The binder in this study, a nanobody, covered a surface of the DUF3052 domain-containing protein from Thermaceae made up of β-strands, a neighbouring helix and adjoining loops. Nothing was measured at the bench: every structure and every effect described here came from computational prediction.

The target had the sequence: MLTIYPIDKIPLRYGSRALVLNAPAGYLESLQAAAQGVELPRRPTVSEASCDVVEVFVRSEAELRAALPAALAALKPGGQFWIAYPRRLDNEMHRDTAWNVVFKEGLRVVTVVVLDAEWQAIRFRPIGKGKPRAR

The starting nanobody had the sequence: QVQLVESGGGLVQAGGSLRLSCTASGRTSSILEMAWFRQAPGKEREFLATVLWFLDSTYYMDSVKGRFTISRDKGKNTVYLQMDSLKPEDTAVYYCTATLEDDEDKDYWGQGTQVTVSS

Here is the predicted structure of the unmutated complex.
Amino acid sequence: MLTIYPIDKIPLRYGSRALVLNAPAGYLESLQAAAQGVELPRRPTVSEASCDVVEVFVRSEAELRAALPAALAALKPGGQFWIAYPRRLDNEMHRDTAWNVVFKEGLRVVTVVVLDAEWQAIRFRPIGKGKPRAR
Amino acid sequence: QVQLVESGGGLVQAGGSLRLSCTASGRTSSILEMAWFRQAPGKEREFLATVLWFLDSTYYMDSVKGRFTISRDKGKNTVYLQMDSLKPEDTAVYYCTATLEDDEDKDYWGQGTQVTVSS
């Protein structure tokens, strides 16, 4: 099954930059079909906080830990940060402590959405009072 | 906007328990998430636990998992933090915080409640 970019849940305006790491096949094509004028950098640039949306697909805690620093570095202040993970309950991302690396960065859970039969995603954002990101 | 009021803090001996409460008033129908933080003297605020308001999901930091339990009562717009097996290192001001739908760049905070754990 092809995972389709959920434009109604993660809208992108013309000229936005979106970084999508580890995307399933066809996902980026569906994004470009749904959203005009969106720039899709092929990889994050260290210290370039230029993306309006960053979305990371992970299947394990190790994958999340590996991707997180570059993903956060790519995100604009005020940008949207999403982590997509498998809906199957036996996946590692459903363990109680799998998300601790995210919370140690000073992020809060904003919402959870179902993308399709395989994937769901959590939106995170930083604490608005300049909370430490690496604690 | 919401207003958050914490209660339940106090002095307790090591090994003891306390239950903190935080009650929200105002635009409570827009609450997306509530969480507990603490701040010990001379330290930065530390995230402890969170609960999503609409998804019945909770997350805990490793330092408190198994000792602290976050829970909610949606009918009372109240979040709780049950703290068991308290240690002197848990001494801090405990803060309740909330985020609201359509106000995502703002965090709402209570005034805090002092917890003191004596040896």

Residues were numbered sequentially along each chain, without an antibody numbering scheme. In the starting complex, the binder's CDR1 and CDR3 faced the target's strand residues R108, V110, R123 and R125. CDR2 lay against the target's V109 and helical F103, while the framework reached the loop around the target's I127. Each variant was made from, and compared with, the best design up to that point, called the baseline.

The E33I variant showed diminished predicted binding. In the baseline, the binder's E33, in CDR1, lay against the target's R108 and formed a salt bridge with it. Isoleucine offered that arginine neither a charge nor a hydrogen-bonding group, and the variant could not be placed reliably on the target. The loss of a polar partner for the arginine was a plausible cause.

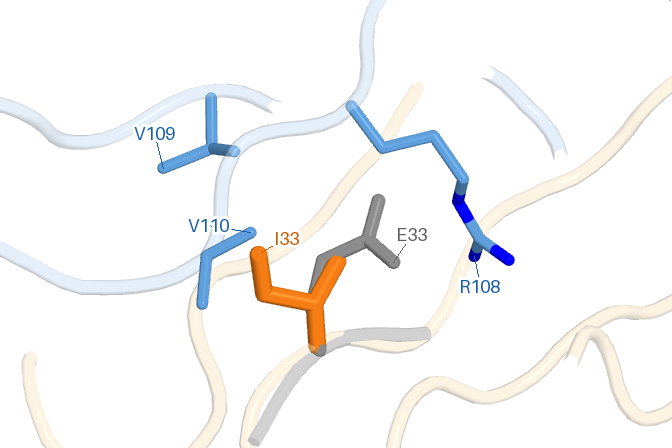
E33I overlaid on the baseline complex near the target's R108, V109 and V110, with the old side chain in gray, the new one in orange and target residues in blue. Dashes in these pictures mark polar contacts in a single prediction; some don't hold up in repeat predictions, and the text doesn't count them.

Given T99Y, the variant was expected to fall short of the baseline in binding the target. The binder's T99, in CDR3, had rested against the target's R108, but with tyrosine no dependable arrangement of the complex emerged. A large aromatic ring may not have fitted the space beside the arginine.

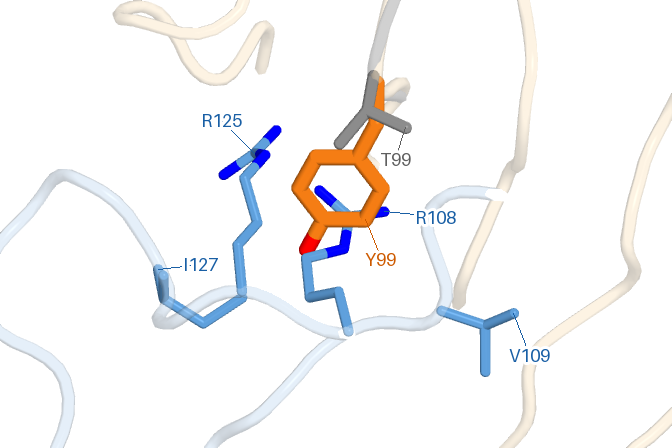
T99Y overlaid on the baseline complex, with the target's R108, V109, R125 and I127.

Upon D107T, the modelled complex formed less readily. The binder's D107, in CDR3, had bridged the target's R108 and R125, touched its I127 and hydrogen-bonded to the backbone of its G128. The variant's position on the target was uncertain, probably because a neutral threonine could not stand in for a carboxylate shared between arginines.

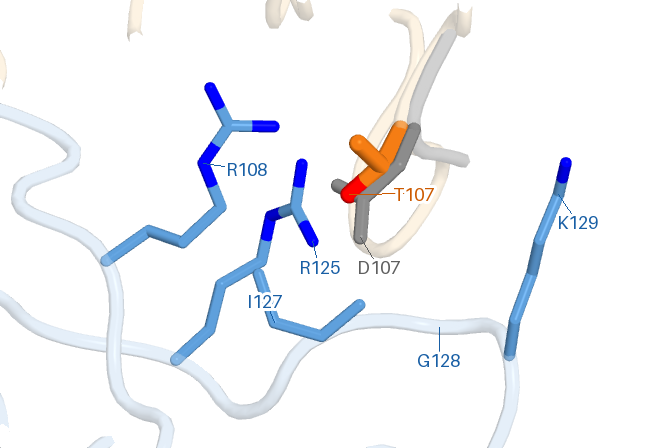
D107T overlaid on the baseline complex, with the target's R108, R125, I127 and G128.

The predicted effect of A35E was to reduce binding. The binder's A35, at the end of CDR1, had only grazed the target's R108. An acid near an arginine might seem attractive, yet no reliable complex was obtained. The site may have had too little room for a longer, charged side chain.

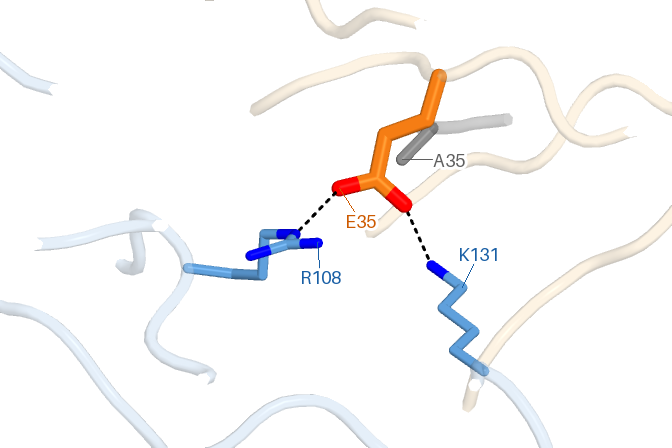
A35E with the target's R108 and K131.

For the E33T variant, the predicted affinity improved greatly. The binder's T33 exchanged the glutamate's salt bridge for a hydrogen bond to the target's R108, and also packed against the target's V110. CDR2 resettled as well: the binder's T50 moved from the target's F103 to V109, its L52 moved from the target's V109 to V112, and its Y59 reached the target's I122. The salt bridge was therefore dispensable. Since isoleucine, also β-branched, had fared poorly here, threonine's advantage seemed to lie in its smaller size and its hydroxyl group. E33T entered the baseline.

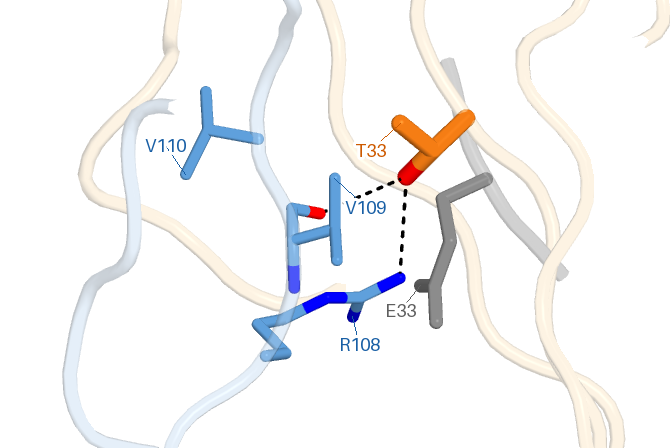
E33T with the target's R108, V109 and V110.

Under F54M, the modelled interface became neither stronger nor weaker. Neither phenylalanine nor methionine at this CDR2 position kept a lasting contact with the target, which was consistent with the lack of effect. The baseline retained F54.

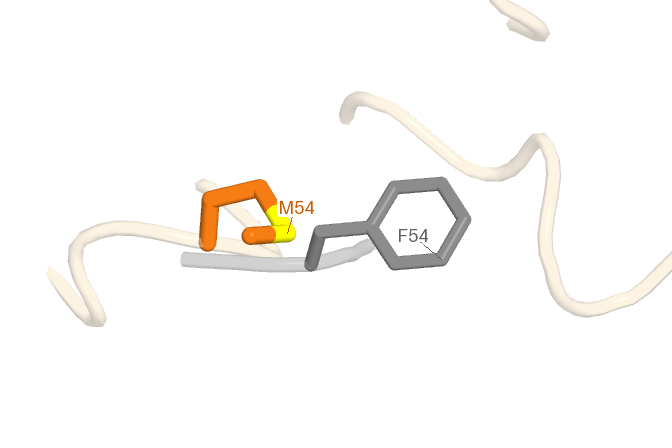
F54M, with no target residue near enough to be drawn.

The L52H variant showed sharply diminished predicted binding. The binder's L52, in CDR2, had packed against the target's V112, and with histidine the nanobody found no well-defined position. A flat, polar imidazole was presumably a poor match for an aliphatic patch that suited leucine.

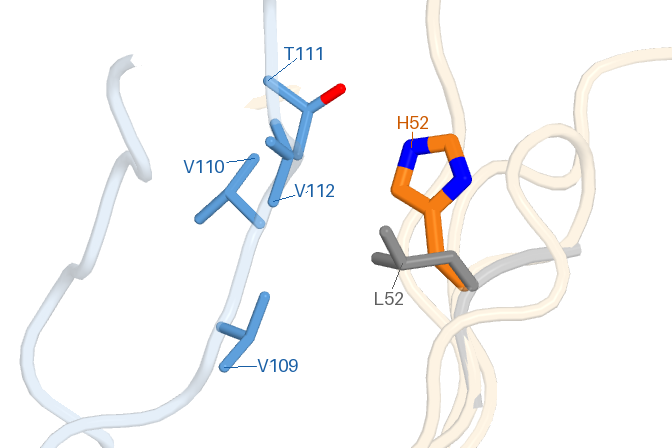
L52H overlaid on the baseline complex, beside the target's strand from V109 to V112.

Given D105T, the variant was expected to roughly equal the baseline in binding the target. The binder's D105, in CDR3, had formed a salt bridge with the target's R123, whereas threonine merely brushed the target's R125. This ion pair apparently contributed little, perhaps because the binder's E104 also paired with that arginine. The same exchange of aspartate for threonine had been costly at binder position 107, so the acids of this loop were not equivalent. D105 stayed in the baseline.

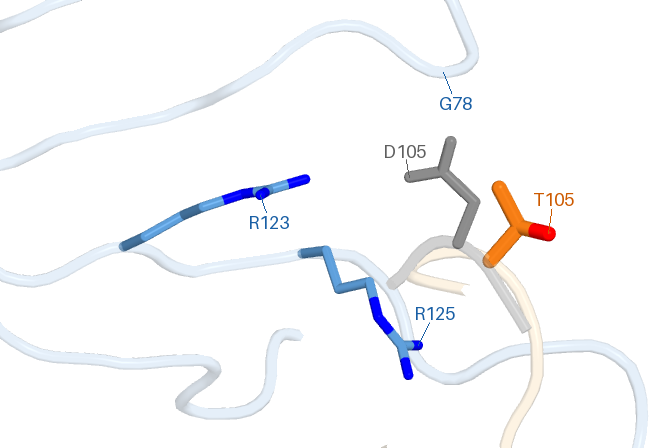
D105T with the target's G78, R123 and R125.

Upon A35D/T97W/K106Q/D107Q, the modelled complex formed far less readily. In the baseline, the binder's A35 grazed the target's R108, its T97 in CDR3 hydrogen-bonded to that arginine, its K106 made a backbone hydrogen bond with the target's R125, and its D107 paired with both arginines. No trustworthy complex remained. The variant combined added bulk near the target's R108 with loss of the bridging charge, and the effect could not be assigned to any one replacement.

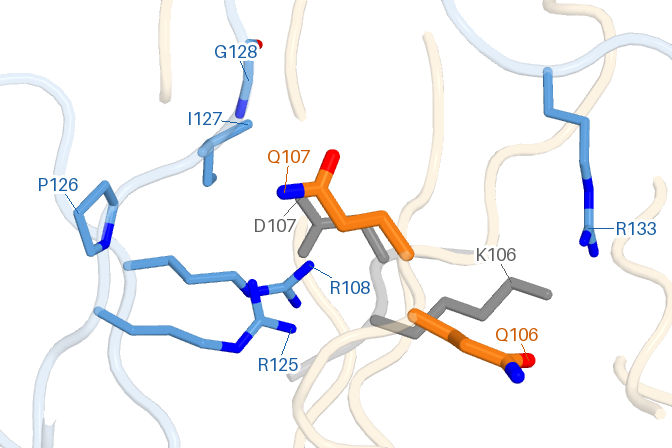
D107Q and K106Q overlaid on the baseline complex, with the target's R108, R125, I127 and G128.

The predicted effect of T99I was to improve binding. Where the binder's threonine had packed only against the target's R108, isoleucine also reached its V110 and R125, and the binder's L55 gained contact with the target's V112. Arginine has a hydrocarbon stem beneath its charged tip, against which a nonpolar side chain can pack. Taken with the tyrosine result, obtained on the starting design, this suggested a space that welcomed modest aliphatic growth but not a large ring. T99I joined E33T in the baseline.

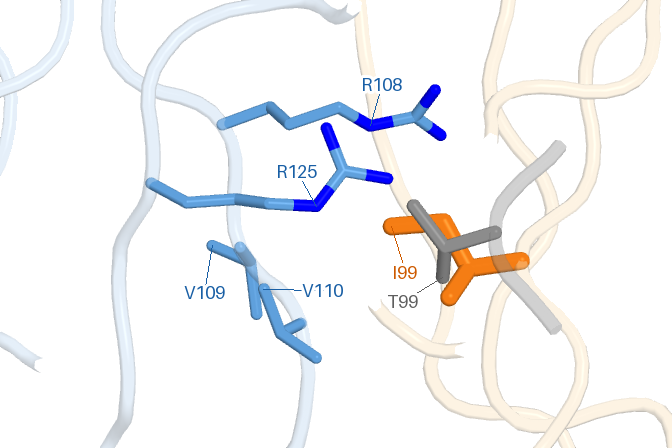
T99I with the target's R108, V109, V110 and R125.

For the Y59S/T97V/D105N/D107K variant, the predicted affinity declined steeply. The binder's Y59, in CDR2, had lain against the target's W99, F103, V109 and I122, a hydrophobic patch that serine was too small to cover. Valine lacked the hydroxyl with which the binder's T97 engaged the target's R108, asparagine removed the charge facing the target's R123, and lysine brought a positive charge to the site between the target's R108 and R125. The complex was poorly defined, and several of these changes could have been responsible.

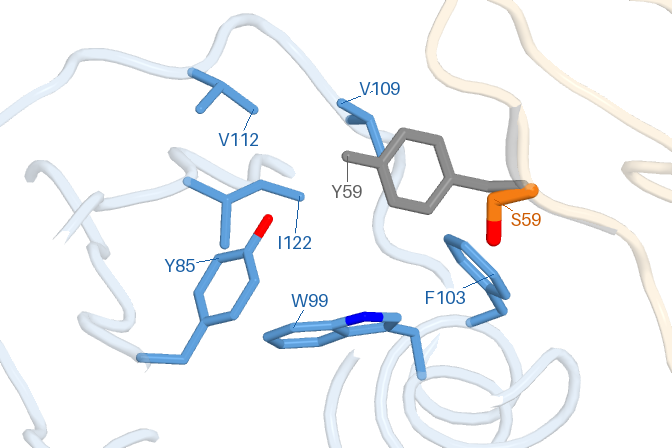
Y59S overlaid on the baseline complex, with the target's W99, F103, V109 and I122.

Under F54M, now made on the baseline containing I99, the modelled interface was again about as strong as before. Neither side chain held a persistent contact with the target. The binder's framework residue W109 gained a contact with the target's G130, without evident benefit, and the baseline was unchanged.

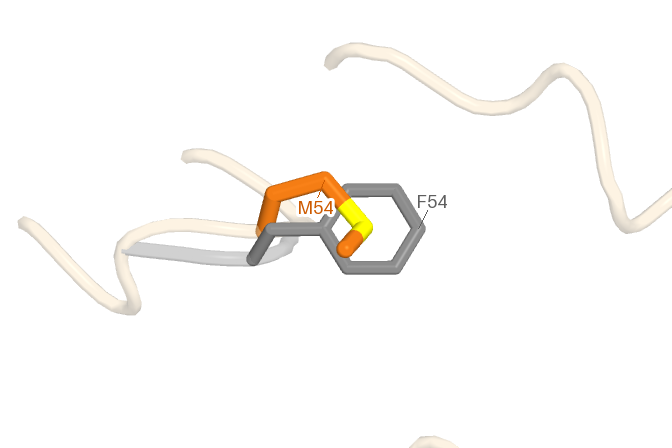
F54M in the I99 background, with no target residue near enough to be drawn.

The L32Y/A35Y/D105W/D107R variant showed greatly diminished predicted binding. The binder's L32, in CDR1, had lightly touched the target's V110 and T111, and its A35 had grazed the target's R108. Both became tyrosines, while the CDR3 aspartates that paired with the target's R108, R123 and R125 gave way to tryptophan and arginine. The nanobody could not be positioned with confidence. Crowding and charge repulsion were both plausible, but were not tested separately.

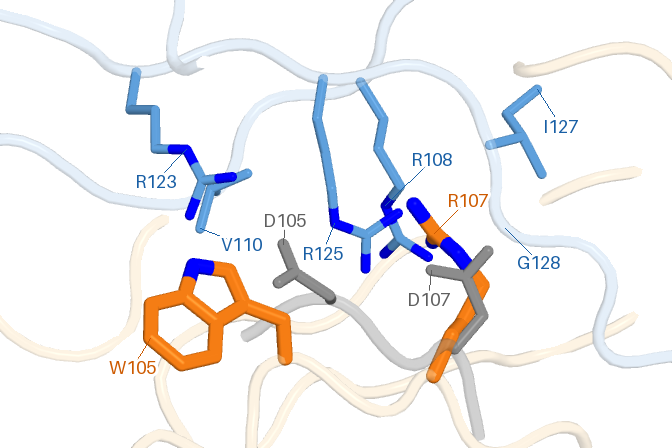
D107R and D105W overlaid on the baseline complex, with the target's R108, R123, R125 and I127.

Given L32A/L52K/Y59M/I99L, the variant was expected to fall far short of the baseline in binding the target. Alanine shortened the binder's light contact with the target's V110 and T111, and lysine put a charge where leucine had met the target's V112. Methionine removed the ring lying against the target's W99 and F103, and leucine altered the branching beside its R108, V110 and R125. No convincing complex resulted. The earlier histidine result made L52K a reasonable suspect, though its share was unknown.

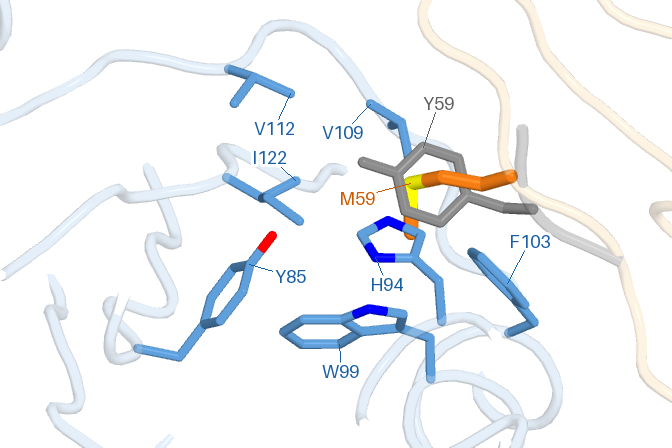
Y59M with the target's W99, F103, V109, V112 and I122.

Upon W53I/F54M/L100F/E104P, the modelled complex formed more readily. Binder positions 53, in CDR2, and 100, in CDR3, had no sustained target contact before or after, but M54 now packed against the target's V112. In CDR3, P104 gave up the glutamate's salt bridge to the target's R123 and its packing against V110, while preserving the backbone hydrogen bond with the target's R125. The binder's L32 settled onto the target's V110 and T111, its T33 hydrogen-bonded to the backbone of the target's V109, and its Y59 lost contact with that valine. Proline may have stiffened CDR3, but no single replacement could be credited, and F54M alone had made no clear difference. All four were carried forward.

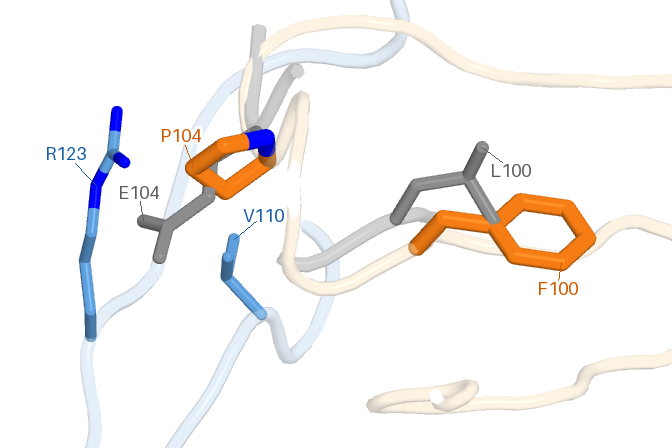
E104P and L100F with the target's V110 and R123.

The best design overall thus carried E33T/W53I/F54M/T99I/L100F/E104P. It was predicted to bind far better than the starting nanobody, and its interface was modelled with confidence.

Its sequence was: QVQLVESGGGLVQAGGSLRLSCTASGRTSSILTMAWFRQAPGKEREFLATVLIMLDSTYYMDSVKGRFTISRDKGKNTVYLQMDSLKPEDTAVYYCTAIFEDDPDKDYWGQGTQVTVSS

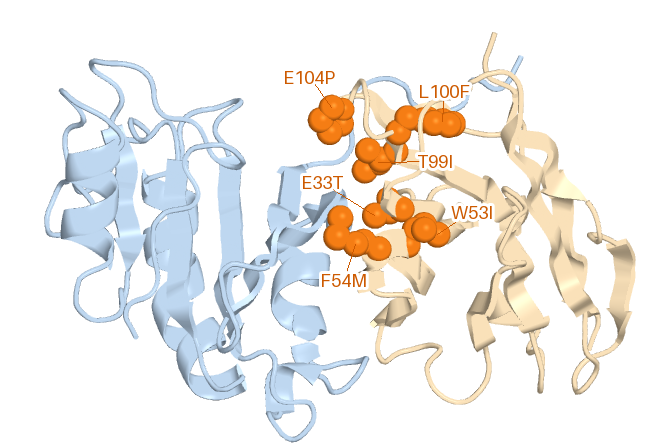
The whole final complex, with the target in pale blue, the binder in pale orange and the side chains that differ from the start as orange spheres.

On this target, the predictions favored a binder that satisfied the arginines R108 and R125 while covering the nonpolar surface beside them. Around those arginines, they favored aspartate at binder position 107 and a medium-sized aliphatic residue, isoleucine, at 99, with the hydrogen-bonding threonine retained at 97. Binder position 33 was best served by threonine, small and polar, which ended up against the target's V109 and V110. Leucine at binder position 52 suited the strand around the target's V112. The binder's Y59 covered the target's W99 and F103, although it, like T97, was only ever replaced in combination. The binder's framework completed the interface, with D62 and K65 pairing with the target's K104 and D96, and F37 and W109 resting on the target's I127.

Individual salt bridges from binder positions 33, 104 and 105 appeared expendable. The predictions weighed against removing the negative charge at binder position 107, placing a polar side chain at 52 or isoleucine at 33, and introducing a large ring at 99 or a longer, charged residue at 35.